Interviewer: The target is a low molecular weight protein arginine phosphatase from an unclassified Bacillota bacterium: MKKIIFVCTGNTCRSPMAEKLGEKIAGEKGYEAFFLSRGISVFMAEPAHQNAIKALELYDLNLKEHIAKSFDIIDAQGKVVILTMTLKHKTHLLQQFPSLKGSVFGIKEYVGEYGDIVDPYGMQLDEYYACAEQLCSIIHKIIDKLKEDSK

The starting design is a 92-residue minibinder: SKRRRIRRLIRLAIEFSRQYLKDHGLDDDDNNRLLDYFEDRLKRYADVKGADNDEELRELLAEFVNPFAALTDVDDKDEFLDELLKYVEENQ

Backbone model:
Amino acid sequence: MKKIIFVCTGNTCRSPMAEKLGEKIAGEKGYEAFFLSRGISVFMAEPAHQNAIKALELYDLNLKEHIAKSFDIIDAQGKVVILTMTLKHKTHLLQQFPSLKGSVFGIKEYVGEYGDIVDPYGMQLDEYYACAEQLCSIIHKIIDKLKEDSK
Amino acid sequence: SKRRRIRRLIRLAIEFSRQYLKDHGLDDDDNNRLLDYFEDRLKRYADVKGADNDEELRELLAEFVNPFAALTDVDDKDEFLDELLKYVEENQ
């Protein structure tokens, strides 16, 4: 069973939302995988941002139990696809862990699109809603691609 | 106290970093929000943990500088860290 790991900076806003949306959408599409999320710079265990929690309530998803966790190379053991919120996250991970080449993609890059997922940190709740909507749209395409590639 | 010393050093590191962004034309909204994120996290880290010696302090600041430089178009992270450390040393 494949692991799908979403990565952002702090693992409190973008990547925790992506993890839960990924689980939901994959379940709806009949695609089996393990979904995880990590941060490239996590100083302490902490919950998801309150606005991320609120944004996912619109999808009937619960982020209240999420605890931020730093990415470690051990997370990438086995069959893995690592999806970063930005291309700079991708570049940073590959600089730190060159052995991950071929397993790390920008989340938009993975589905043949340009740009990054904008960090909603420090913004208002509406930006978190917009971020969740963008992630939802992209993750549908990601799961479709993963299903097609597994054939 | 060690905690008060660490909080002062973090404040100086953030002061340097914010001015560096301005001086290099890198002070856009995304980069400033990223710096705000690091400021908040480093301050909270200082409230829970401390650095007992200069090597631990350098390691903490490198844990900030490496991802910060990588995510904000800072060309030379080693030069940035060296300048930051000089600023912190000269202003404490």

Where do they meet?

Designer: The binder's second helix lies against target loops carrying Thr9, Gly10, Ser41, Phe43, Glu46, Tyr121 and Met123. Its third helix reaches the target's helical Lys88, His89 and His92. All structures and binding outcomes here are computed predictions, with no assay behind them. Each variant is compared with the reference, the best design so far.

Interviewer: The binder's Ala70, in the third helix, rests on the target's His92. Would A70G be predicted to bind better or worse?

Designer: Neither; about the same. Gly70 only grazes His92. The binder's Leu34 gains the target's Thr9 while its Leu71 loses Ile40, so the changes may offset each other. Ala70 stays.

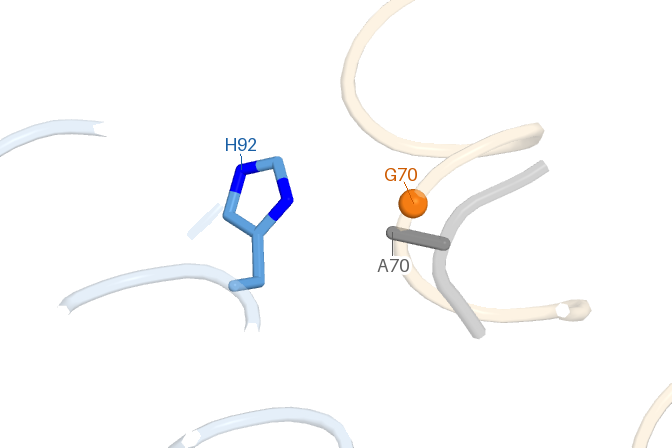
A70G beside the target's His92, with the old side chain gray, the new one orange and target residues blue. Dashes in these pictures mark polar contacts in a single prediction; the text counts only contacts that most of the models share.

Interviewer: The binder's Phe38, in the second helix, lies against the target's Ser41 and Phe43. How does F38Y stack up?

Designer: Ahead in predicted binding, so it becomes the reference. Tyr38 keeps both contacts and hydrogen-bonds to Ser41. Elsewhere, the binder's Leu34 gains Thr9, while its Pro67 leaves Ser41 and its Leu71 leaves Ile40. Tyrosine probably suits this spot because it preserves the ring while offering the serine a polar partner.

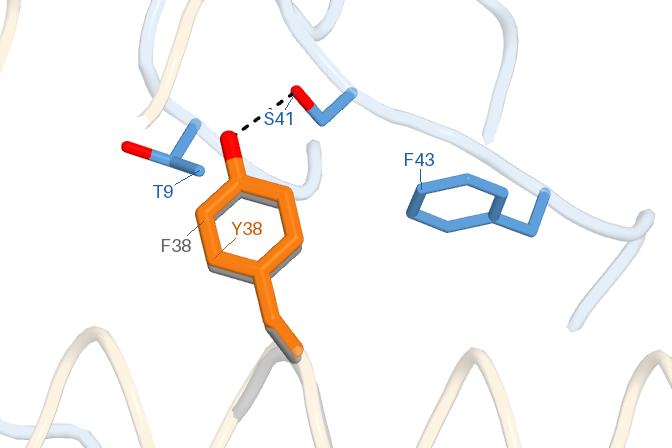
F38Y with the target's Thr9, Ser41 and Phe43.

Interviewer: With Tyr38 in place, the binder's Ala70 still touches the target's His92. Weaker or stronger with A70G now?

Designer: Weaker, by prediction, so alanine remains. Gly70 loses His92 and just brushes the target's Lys88. Glycine removes a packing methyl group and can loosen a helix, but the cost evidently depends on the surrounding design.

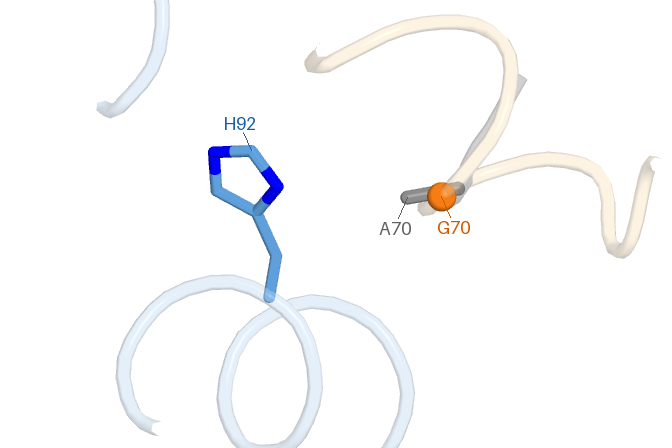
A70G in the Tyr38 design, beside the target's His92.

Interviewer: The binder's Phe64, in the third helix, has no steady target contact. Would F64M bind better or worse?

Designer: Worse than the reference in the model, and it is dropped. Met64 reaches the target's Phe43, and the binder's Leu71 gains Ile40 and a backbone hydrogen bond to Lys88, though its Leu34 loses Thr9. Those gains don't explain a decline; perhaps the phenylalanine supports the binder's own fold.

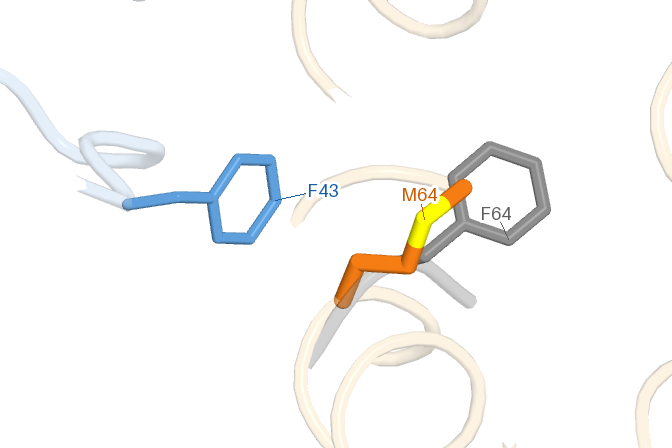
F64M near the target's Phe43.

Interviewer: In this reference, the binder's Pro67, also in the third helix, sits against the target's His92. How does P67G compare?

Designer: Roughly level in predicted binding, so proline stays. Gly67 skims the target's Ser41 and His92. The binder's Glu63 picks up Phe43 and its Leu71 picks up Thr9 and Ile40, while its Leu34 loses Thr9. A more flexible backbone may let neighbors compensate for the missing ring.

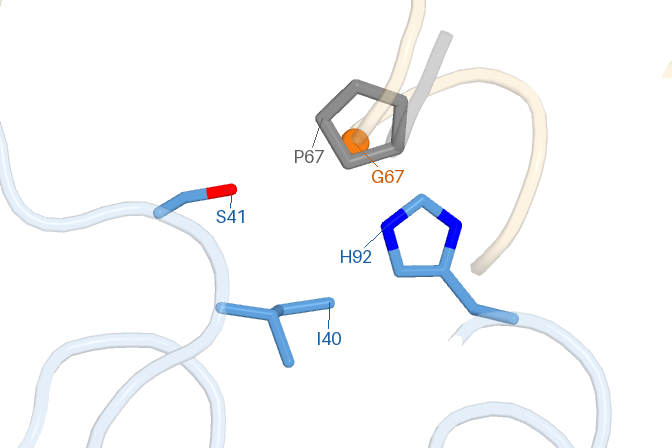
P67G with the target's Ile40, Ser41 and His92.

Interviewer: The binder's Arg33, in the second helix, leans on the target's Met123. Weaker or stronger with R33M?

Designer: Much weaker, the model predicts, and it is set aside. Met33 still touches Met123, although the binder's Leu34 loses Thr9. The contacts don't explain so large a drop, but touching Met123 is apparently not enough.

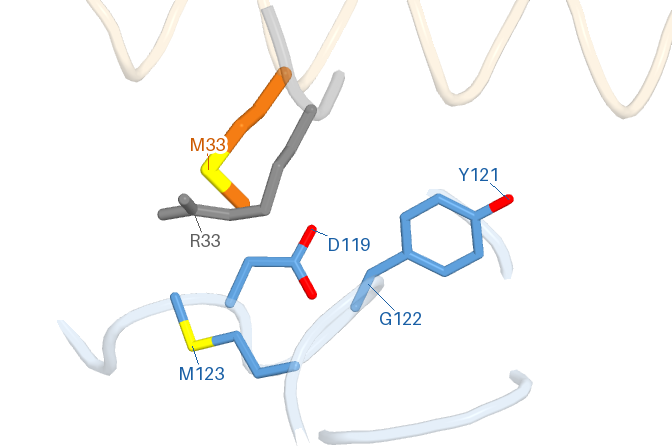
R33M with the target's Asp119, Tyr121, Gly122 and Met123.

Interviewer: The binder's Leu71, in the third helix, nestles against the target's Lys88 and His89. Better or worse with L71Y?

Designer: Far worse than the reference, as computed, so leucine stays. The model cannot place this variant on the target reliably, leaving no new contacts to describe. A plausible reading is that tyrosine is too long and rigid for the space leucine fills.

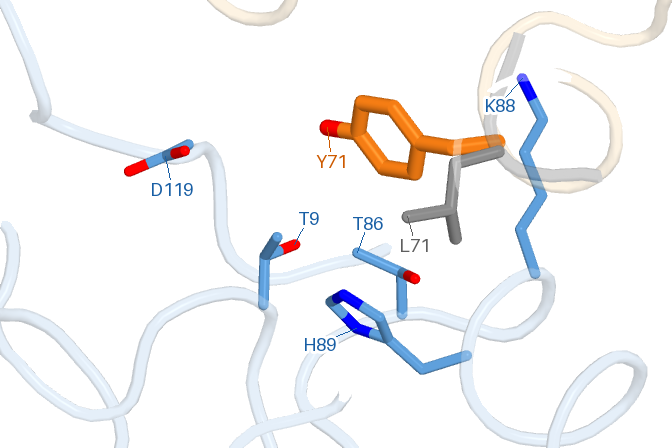
L71Y laid onto the earlier design's pose, with the target's Thr9, Thr86, Lys88, His89 and Asp119.

Interviewer: The binder's Leu42, in the second helix, contacts the target's Phe43. Where does L42K stand?

Designer: Far behind in predicted binding, and it is discarded. Lys42 makes no lasting target contact. The binder's Arg33 shifts from Met123 to Asp119 and Tyr121, its Leu34 loses Thr9, and its Arg41 stops packing against Glu46. A charged side chain is probably a poor replacement in the hydrophobic cluster around Phe43.

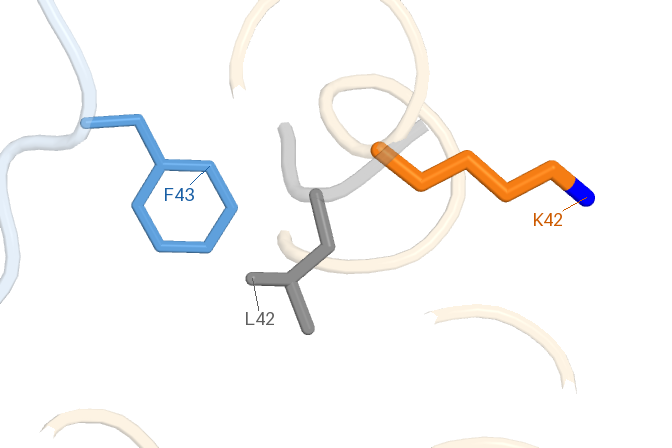
L42K beside the target's Phe43.

Interviewer: Back to the binder's Arg33, against the target's Met123. Weaker or stronger with R33A?

Designer: Predicted to be much weaker, so arginine remains. Ala33 has no steady hold on the target, probably because it is too short. The binder's Leu34 again loses Thr9, and new hydrogen bonds from its Asp40 to Tyr121 and its Leu71 backbone to Lys88 don't make up the difference.

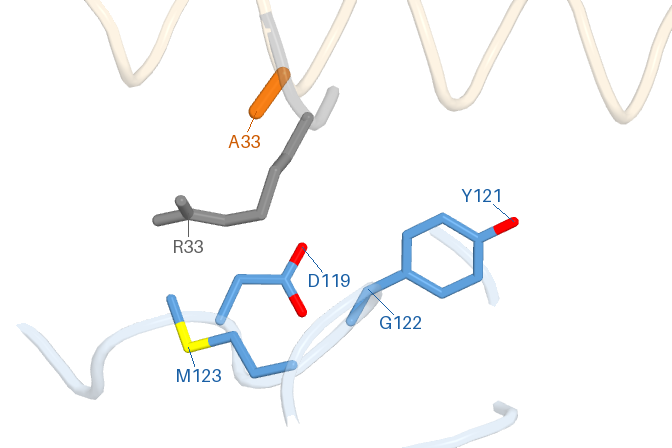
R33A with the target's Asp119, Tyr121, Gly122 and Met123.

Interviewer: The binder's Arg41, in the second helix, touches the target's Phe43 and forms a salt bridge with Glu46. Would R41A bind better or worse?

Designer: Better than the reference, by prediction, and it takes over. Ala41 keeps Phe43 but gives up the salt bridge. The binder's Arg33 now hydrogen-bonds to the Asp119 backbone, its Asp40 hydrogen-bonds to Tyr121, and its Tyr38 reaches Thr9, though its Arg44 leaves Met44. Removing bulk may let the helix settle more snugly, and the binder's Arg44 still pairs with Glu46.

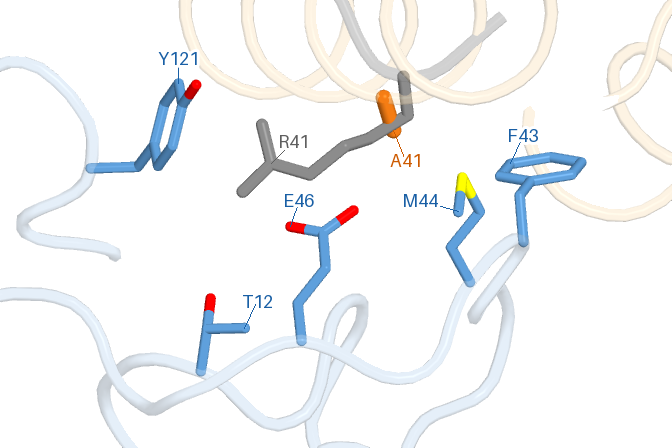
R41A with the target's Thr12, Phe43, Met44, Glu46 and Tyr121.

Interviewer: The binder's C-terminal Gln92 has no regular target contact. How does Q92D stack up?

Designer: Roughly level in the prediction, and it isn't adopted. Asp92 also stays clear of the target, so its charge presumably has nothing to act on.

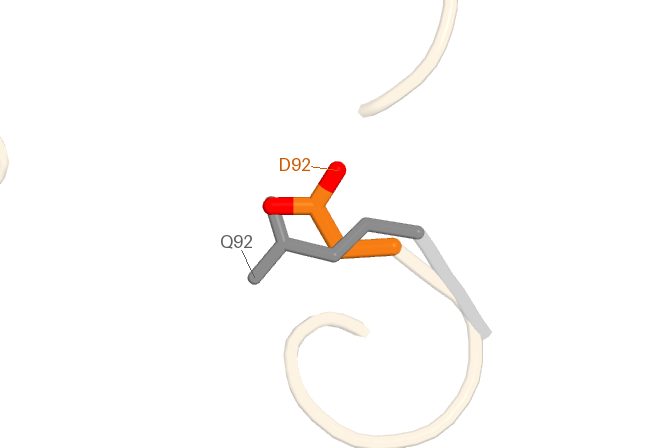
Q92D, with no target residue close enough to draw.

Interviewer: The binder's Lys22, in the first helix, is also off the interface. Weaker or stronger with K22R?

Designer: Neither, as modelled, so lysine stays. Arg22 finds no target partner, and swapping one positive side chain for another here probably changes little.

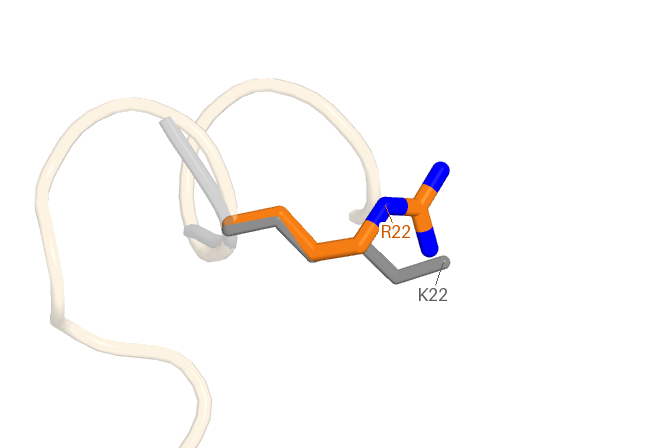
K22R, with no target residue near enough to show.

Interviewer: The binder's Leu42 still lies against the target's Phe43. Better or worse with L42F?

Designer: Worse than the reference in predicted binding, so leucine is kept. Phe42 maintains the contact, but the binder's Tyr38 loses Thr9. The larger ring may nudge the helix out of place. Taken with the lysine result, this suggests the position needs the right shape as well as hydrophobicity.

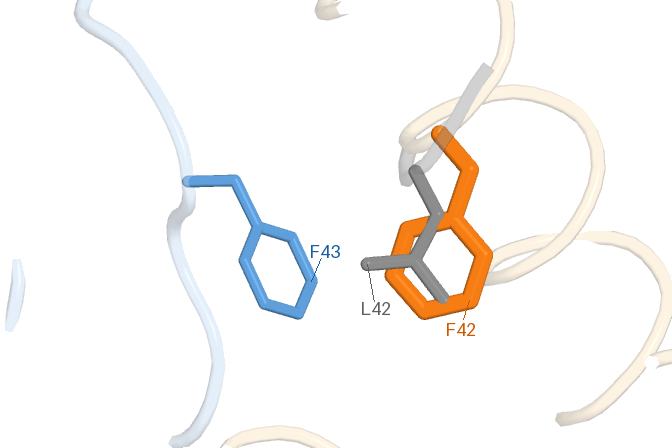
L42F beside the target's Phe43.

Interviewer: The binder's Arg33 now touches the target's Met123 and hydrogen-bonds to the Asp119 backbone. How does R33I compare?

Designer: Roughly level, the model says, and arginine stays. Ile33 gives up both interactions and settles against the target's Asp119 and Tyr121. That packing may substitute for them, so positive charge doesn't seem essential here. Methionine and alanine were introduced before R41A, however, so the different background could also matter.

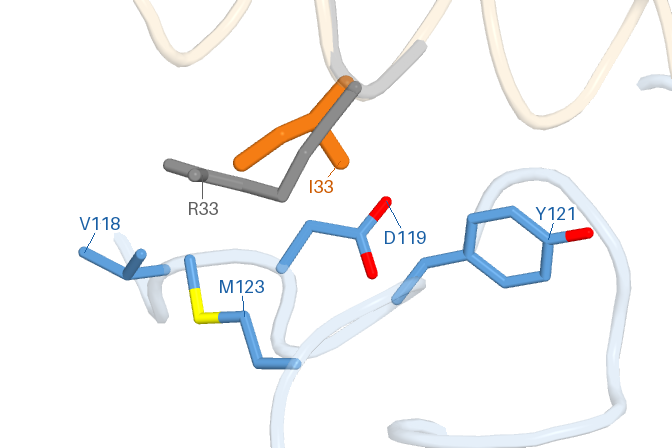
R33I with the target's Val118, Asp119, Tyr121 and Met123.

Interviewer: The binder's Asp54, in the third helix, makes no steady contact with the target. Weaker or stronger with D54N?

Designer: Neither, by prediction, and the reference stands. Asn54 is likewise out of contact, so losing the charge probably goes unfelt at the interface.

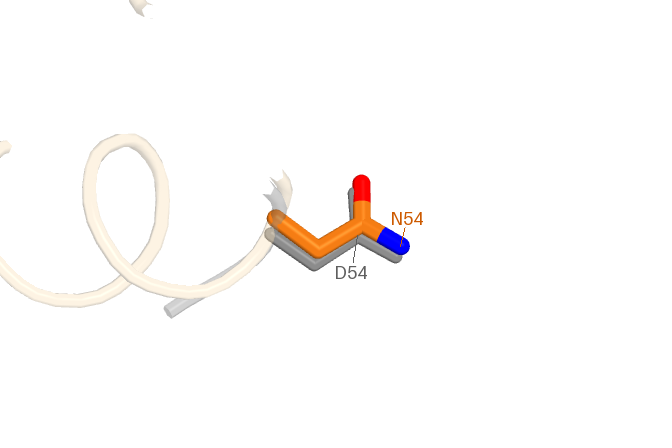
D54N, with no target residue close enough to draw.

Interviewer: The binder's Ala70 still rests on the target's His92. Would A70M bind better or worse?

Designer: Neither; predicted binding is about the same, so alanine stays. Met70 spreads across the target's Thr91, His92 and Gln95, and the binder's Leu71 gains a backbone hydrogen bond to Lys88. There seems to be room, but the extra contact may only repay the cost of pinning down a flexible side chain.

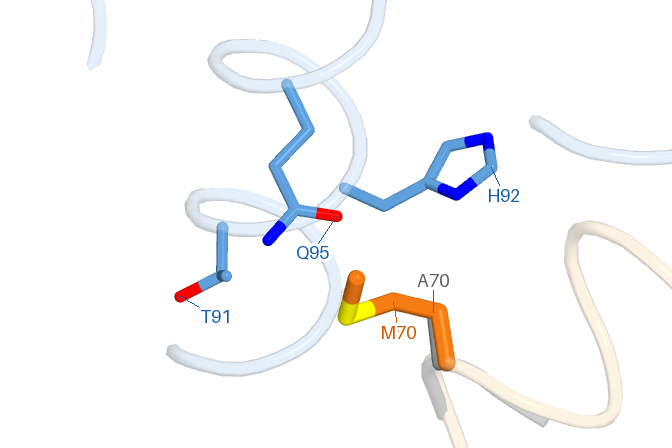
A70M with the target's Thr91, His92 and Gln95.

Interviewer: Which design comes out best overall?

Designer: The one carrying F38Y and R41A. It is predicted to bind far better than the starting design, with a confidently modelled interface. Its sequence is: SKRRRIRRLIRLAIEFSRQYLKDHGLDDDDNNRLLDYYEDALKRYADVKGADNDEELRELLAEFVNPFAALTDVDDKDEFLDELLKYVEENQ

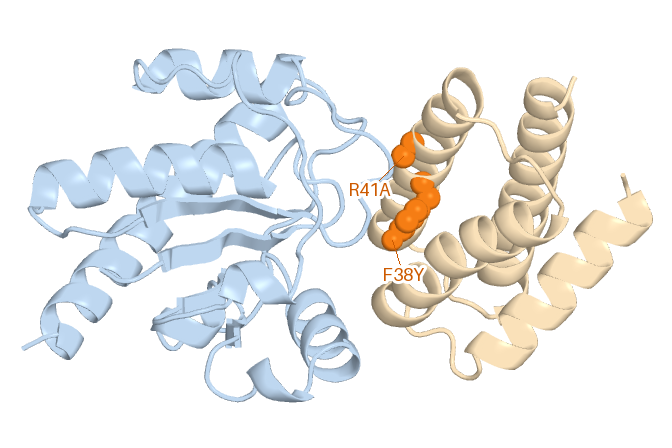
The final complex, with the target pale blue, the binder pale orange and the side chains that differ from the start as orange spheres.

Interviewer: What does this target want from a binder?

Designer: The predictions favor a second helix that surrounds the target's Phe43 with well-fitted side chains: tyrosine at binder position 38, which also hydrogen-bonds to Ser41, a small alanine at 41 and leucine at 42, joined by Tyr45 and the third helix's Leu60. The binder's Leu34, Tyr37 and Tyr38 cover the target's Thr9, and its Tyr37 and Asp40 engage Tyr121. Position 33 does best with arginine or, at least alongside Ala41, isoleucine, both reaching Asp119.

Near the target's Lys88, His89 and His92, they favor leucine at binder position 71 and alanine or methionine at 70. The final model also has salt bridges from the binder's Arg44 to Glu46 and its Asp73 to Lys88, though no variant tests them directly.

The predictions argue against lysine or phenylalanine at 42, tyrosine at 71, methionine at 64, alanine or methionine at 33, and glycine at 70 once Tyr38 is present. The mutations at 22, 54 and 92 offer no predicted gain. Overall, a close fit appears to matter more to this target than added contacts or keeping every salt bridge.